Biochemist: The target is a protein from Pseudomonadota containing a co-chaperone DjlA N-terminal domain, and its sequence, possibly just one domain, is: MLRTLNDLFRSLFDASPEDEAFGEHQLRLATAVLLVEVMRSDSEVLAEEREAVLAALRDKFALNDDEVARLFELAQAKSDEAIDLHQFTSQLNKSFSPEQKLHVIELLWRVALADDHLSAHENHLMRRLGDLLYIPHADYIAAKQRAREALKAQVAP

The starting minibinder has 63 residues: QSEELPFILIFNMLLRLKLRSRGFTPKRFLADDEEDREEAIEEFIEIIKEVTEEVKEIKREAQ

Co-folded model of the target and the binder:
């Protein structure tokens, strides 16, 4: 189960542009898996709604019975956002240097700031990440500023 | 080995943040209009492609 999800993500990251036609079914499966993960973590989506979306995905993406069964298992798994955030930060603290963690924070800021509408929820999430990743406040602020500057460079004439 | 695990977790965090930032909701897949459902699927796939390229760049920089 978790191994299969890791294999799917590995396929996504290793795929080249020339392999897109050959991997179309894998893209459809990856899309279905990721949508299930998004729905599972969203408390506003009802269990009946998740099942309806899965049924539509089966037909739309022509998923076989084994793939559908695996998606139903994922859809029924319980999710807690606080536990997921702890898993994320714990793994990064184990695996990444302070510099690598700052790069991740900067990238997350670039996404959060991209549409000029930083929500209170996004801002709170970013502060929690900085704290849980043990990023010094000065470095956290500098990474946010670098993200702003990177976005300005994309728009500059 | 699970050397890919941090990048998979970064992928999931970026995806969630990007979907939230763009106001994407999975309930669009339940829309009555088929074209609205197709548009939602296409938008979701494009977001997945964007995040995939961003994580590939992080992975390259980490090596």

How does it sit on the target?

Structural biologist: Every structure, gain, loss and neutral result here is a computational estimate rather than a measurement. The binder has three helices. The first lays hydrophobic side chains against target residues including Phe9, Phe88, Phe96 and Leu108. The second covers the target's Leu35 and Val53, and the third crosses its Thr31, Leu34 and Phe13. Salt bridges reach the target's Asp84, Glu49 and Lys60.

Biochemist: That makes it our first parent, the design to beat. In binder helix 1, Glu4 has no consistent partner, while Arg16 pairs with target Asp84. What do Glu4→Pro and Arg16→Met do together?

Structural biologist: They give a predicted loss, and the parent stays. The binder cannot be placed reliably, so the new contacts are unknown. Removing the salt bridge or adding proline near the helix's start could each be responsible.

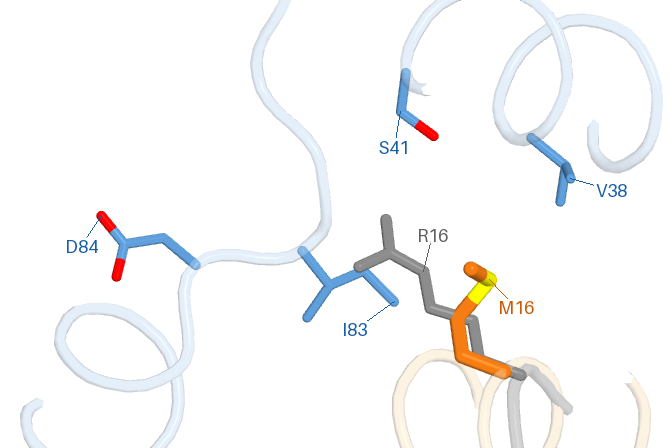
Arg16→Met near target Asp84 and Ile83, with the old side chain gray, the new one orange and target residues blue. In every panel, a dashed line is a polar contact in that particular model; the text counts only contacts that most of the models share.

Biochemist: Binder Leu9 lies against target Gln87, Phe88 and Gln91. What about Leu9→Arg?

Structural biologist: The prediction hardly moves, and the swap is not kept. Arginine touches the same residues and hydrogen-bonds to target Gln87. Its long aliphatic stem probably stands in for leucine at this partly polar spot.

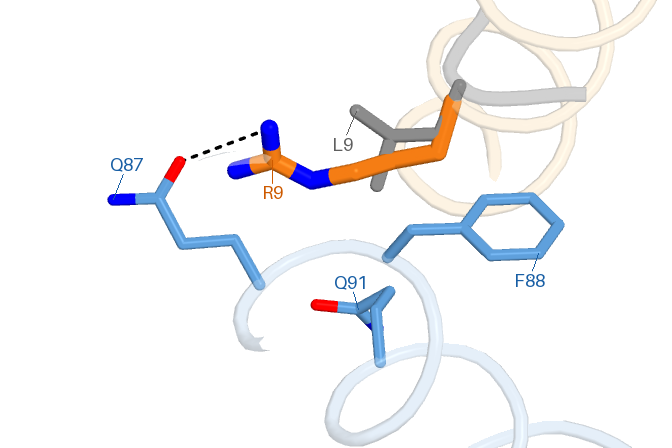
Leu9→Arg beside target Gln87, Phe88 and Gln91.

Biochemist: And Phe7→Leu with Ile10→Ala? Both original residues touch target Phe96, and the isoleucine also meets target Phe88 and Val104.

Structural biologist: That design is a predicted loss, with no dependable binding arrangement. Shrinking two neighbors on one helix face may leave this hydrophobic patch underfilled, but their effects cannot be separated.

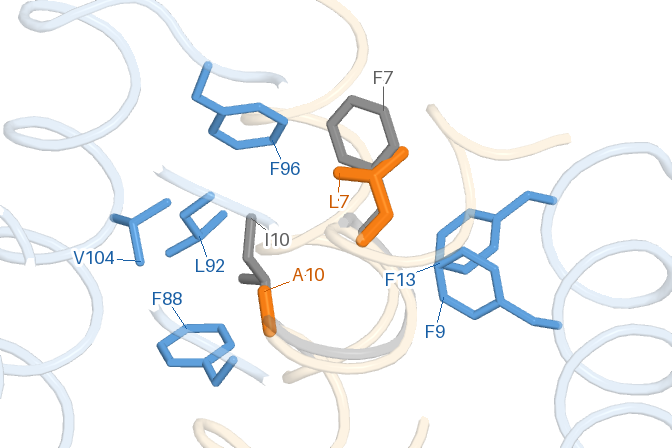
Phe7→Leu and Ile10→Ala among target Phe9, Phe88, Phe96 and Val104.

Biochemist: Late in helix 1, binder Ser21 only grazes target Val111, Asp115 and Glu122. How does Ser21→Lys fare?

Structural biologist: It brings a predicted gain and becomes the parent. Lysine forms salt bridges with target Asp115 and Glu122 and hydrogen-bonds to the target backbone at Ala112 and His117. It seems to deliver a positive charge into an acidic site that serine scarcely reaches.

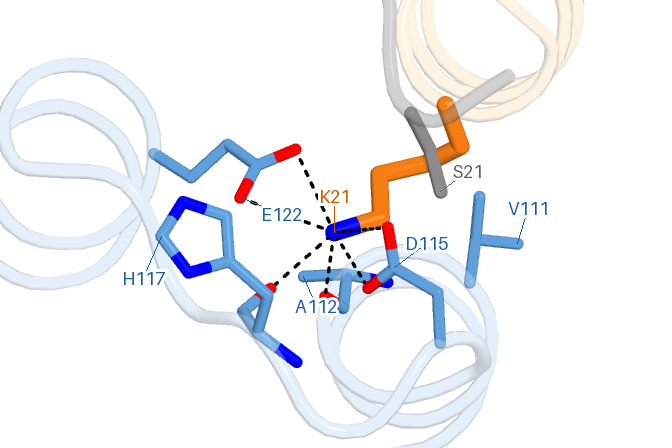
Ser21→Lys with target Ala112, Asp115, His117 and Glu122.

Biochemist: At the other end of that helix, Pro6 rests on target Gln91, Ser95 and Phe96. What follows from Pro6→Ala?

Structural biologist: A predicted loss. Of those partners, alanine keeps only Phe96. The proline ring probably fills this surface better, and a new hydrogen bond from the backbone of binder Ser2 to target Gln91 apparently fails to compensate.

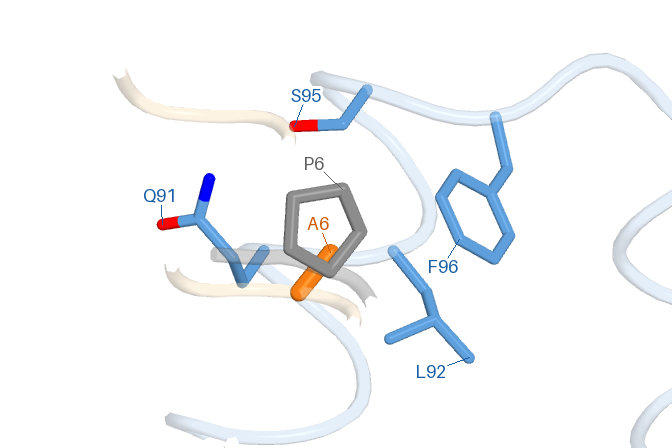
Pro6→Ala against target Gln91, Ser95 and Phe96.

Biochemist: Binder Leu19 touches target Val38, and Phe44 in helix 3 covers target Thr31, Leu34, Leu35 and Val38. What of Leu19→Glu plus Phe44→Val?

Structural biologist: Together they produce a predicted loss. The glutamate merely brushes target Glu37 and Val38, and the valine retains just target Leu34. An acid near another acid and the missing aromatic bulk are both plausible causes.

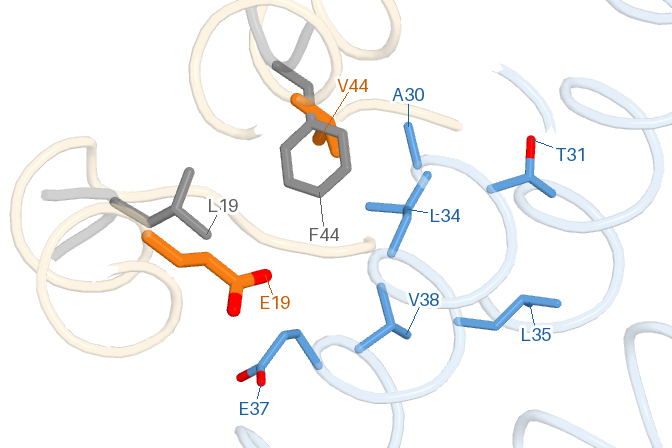
Leu19→Glu and Phe44→Val near target Leu34, Leu35, Glu37 and Val38.

Biochemist: In binder helix 2, Lys27 forms a salt bridge with target Glu49, and Phe29 contacts target Leu35 and Val53. How do Lys27→Arg and Phe29→Leu compare?

Structural biologist: They come out about level with the parent, which stays. Arginine preserves the salt bridge and leucine meets the same hydrophobic pair, so the essential chemistry appears intact.

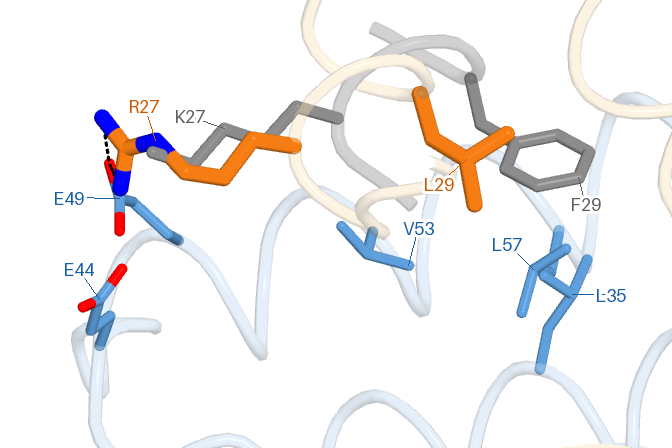
Lys27→Arg and Phe29→Leu with target Leu35, Glu49 and Val53.

Biochemist: Take Leu9→Met with Leu30→Asp. The first leucine sits on target Gln87, Phe88 and Gln91, and the second, in helix 2, on target Ala52 and Val53.

Structural biologist: The result is a predicted loss. Methionine keeps the old partners, but aspartate hardly reaches target Ala52, and binder Phe44 loses contact with target Leu34 and Val38. A charge facing a nonpolar patch is the likelier culprit, though neither swap appears alone.

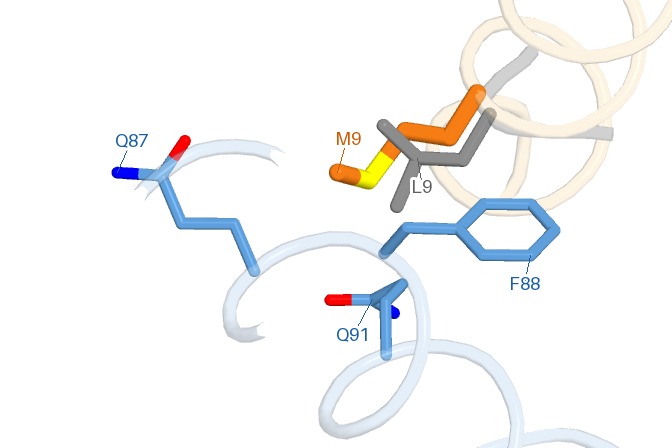
Leu9→Met beside target Gln87, Phe88 and Gln91.

Biochemist: Binder Leu14, midway along helix 1, meets target Leu107 and Leu108. What if Leu14→Arg accompanies Phe29→Trp, over target Leu35 and Val53?

Structural biologist: The predicted loss is large, and no trustworthy placement emerges. Arginine may bury a charge among leucines, and tryptophan may be too bulky, but there are no reliable contacts to decide between these explanations.

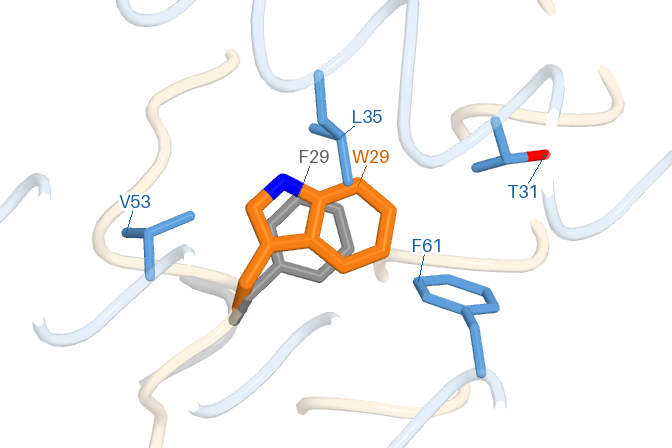
Phe29→Trp among target Thr31, Leu35, Val53 and Phe61.

Biochemist: Back at binder Phe7, which touches target Phe96, what does Phe7→Met do by itself?

Structural biologist: It registers as a predicted loss. Methionine still reaches target Phe96, but binder Pro6 slips off target Ser95. A rigid aromatic ring may support this region better than a flexible chain.

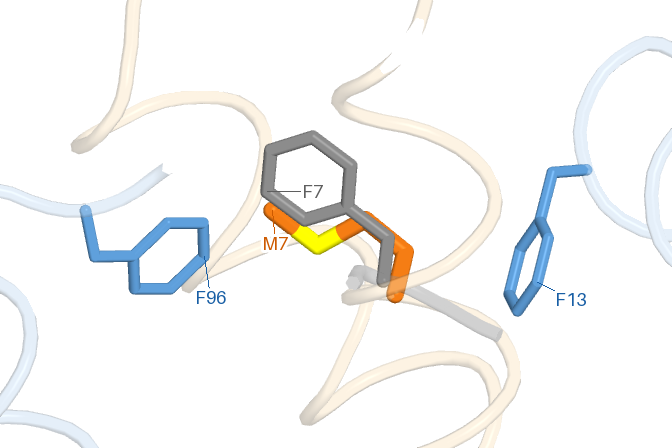
Phe7→Met near target Phe13 and Phe96.

Biochemist: And Phe29→Leu alone, replacing the ring that lies on target Leu35 and Val53?

Structural biologist: No appreciable change is predicted, so the parent stands. Leucine now contacts target Leu57, while binder Phe24 picks up target Leu35. This patch seems to accept more than one hydrophobic arrangement.

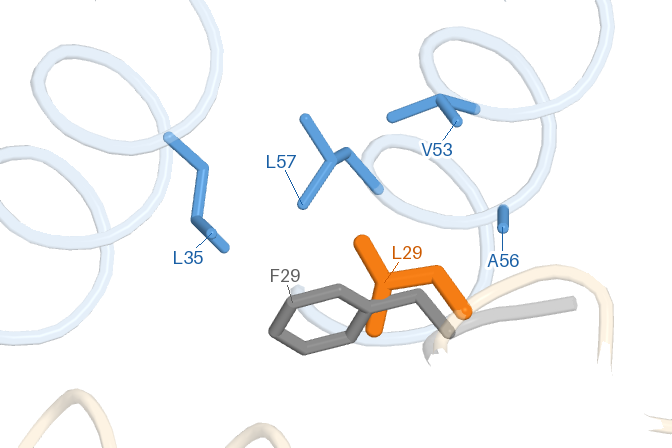
Phe29→Leu with target Leu35, Val53 and Leu57.

Biochemist: Leu17 in binder helix 1 nestles against target Leu108 and Val111. What happens with Leu17→Ala?

Structural biologist: A loss is predicted. Alanine keeps target Val111 but no longer reaches Leu108, and binder Arg20 leaves target His121. The position probably needs leucine's length.

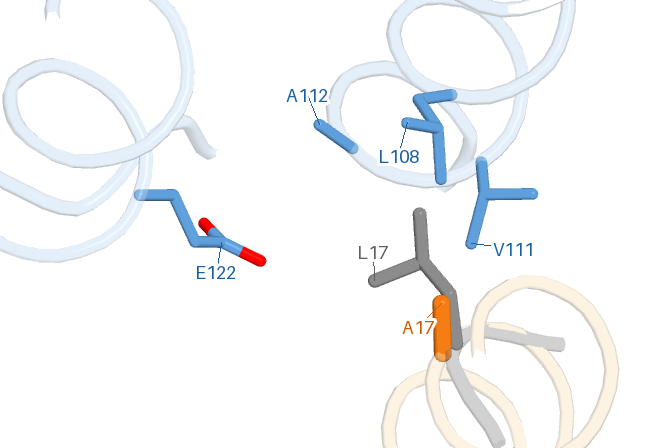
Leu17→Ala beside target Leu108 and Val111.

Biochemist: In this parent, binder Ile10 contacts target Phe88, Leu92, Phe96 and Val104, while binder Arg16 just skims target Ser41. What about Ile10→Ala with Arg16→Ala?

Structural biologist: The prediction is essentially unchanged, and neither swap is carried forward. Binder Ala10 only grazes target Phe88 and Val104, and Ala16 has no stable partner. New contacts elsewhere, such as binder Asn12 on target Ile83, may compensate, but they do not clearly explain the tolerance. This hints that Phe7→Leu mattered in the earlier pairing with Ile10→Ala.

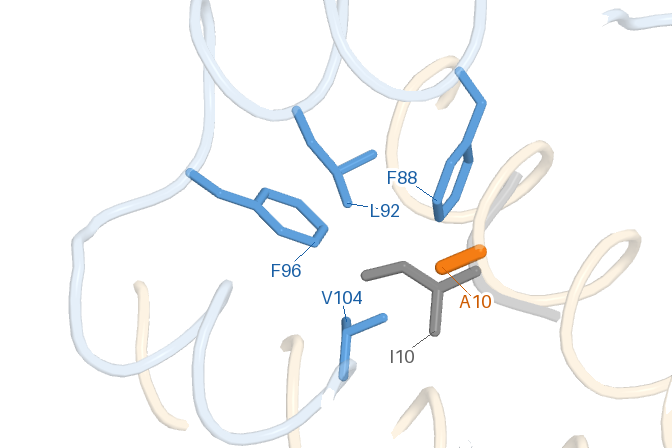
Ile10→Ala among target Phe88, Leu92, Phe96 and Val104.

Biochemist: Binder Lys21 engages target Asp115, Glu122 and the nearby backbone. How does Lys21→Arg do?

Structural biologist: It causes a large predicted loss. Both salt bridges disappear, and arginine instead lies against target Val111, hydrogen-bonding to its backbone. Positive charge alone seems insufficient: lysine's compact tip probably fits where the broad guanidinium group cannot.

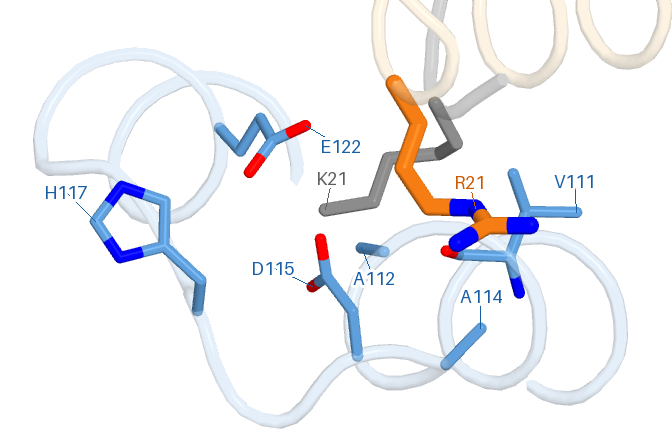
Lys21→Arg with target Val111, Asp115 and Glu122.

Biochemist: Near the end of binder helix 3, Ile58 touches target Leu107 and Ala62 scarcely reaches target Gln100. What comes of Ile58→Leu and Ala62→Phe?

Structural biologist: A predicted gain, making this design the parent. The leucine contacts target His103, and the phenylalanine settles against target Phe96, Gln100, His103 and Val104. The ring plausibly extends the hydrophobic interface, although the gain belongs to the pair.

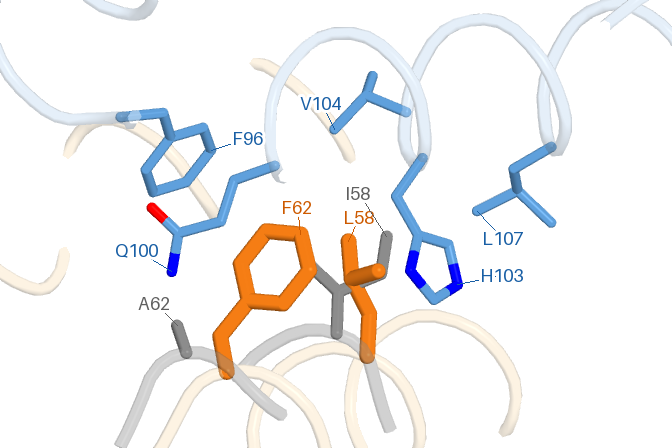
Ile58→Leu and Ala62→Phe near target Phe96, Gln100, His103 and Val104.

Biochemist: Thr52, in the same helix, lies on target Leu12 and Phe13. What does Thr52→Val change?

Structural biologist: The outcome is about neutral, and threonine stays. Valine contacts only target Leu12, which binder Phe11 no longer touches. Exchanging the hydroxyl for a methyl group appears to offer no net benefit.

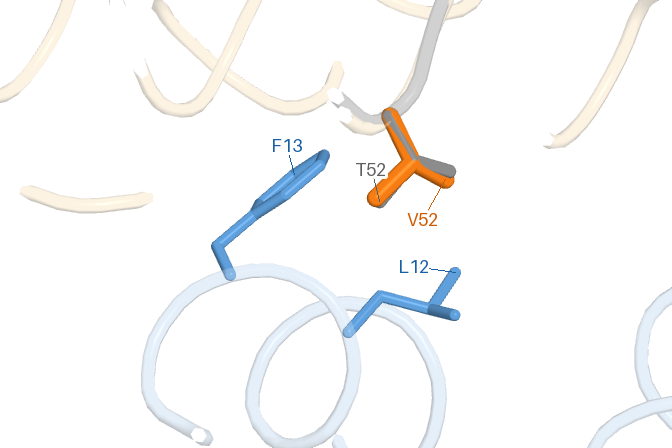
Thr52→Val beside target Leu12 and Phe13.

Biochemist: Which design is best overall?

Structural biologist: The one carrying Ser21→Lys, Ile58→Leu and Ala62→Phe, with a large predicted gain over the start and a confidently modelled interface: QSEELPFILIFNMLLRLKLRKRGFTPKRFLADDEEDREEAIEEFIEIIKEVTEEVKELKREFQ

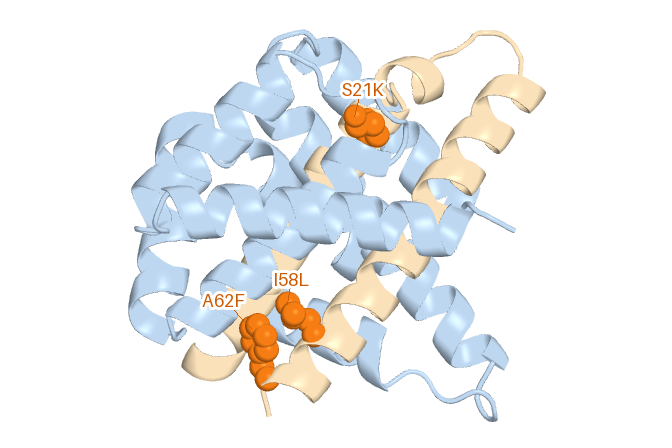
The final complex, with the target pale blue, the binder pale orange and side chains that differ from the start as orange spheres.

Biochemist: So what does this target want from a binder?

Structural biologist: The predictions favor a broad hydrophobic interface with one precisely placed charge, a lysine at binder position 21 facing target Asp115 and Glu122. Along binder helix 1, they favor Pro6 and aromatic Phe7 against target Phe96, and Leu17 against target Leu108. In helix 3, they favor Leu58 and Phe62 together around target His103.

Paired swaps suggest, less firmly, keeping binder Leu14, Leu19, Leu30 and Phe44, and avoiding charges at those leucines. There is more latitude elsewhere in the binder: position 9 accepts arginine, 29 leucine and 52 valine, while arginine at 27 and alanines at 10 and 16 are tolerated in combination with their accompanying swaps. The clearest things to avoid are alanine at 6 or 17, methionine at 7 and, above all, arginine at 21.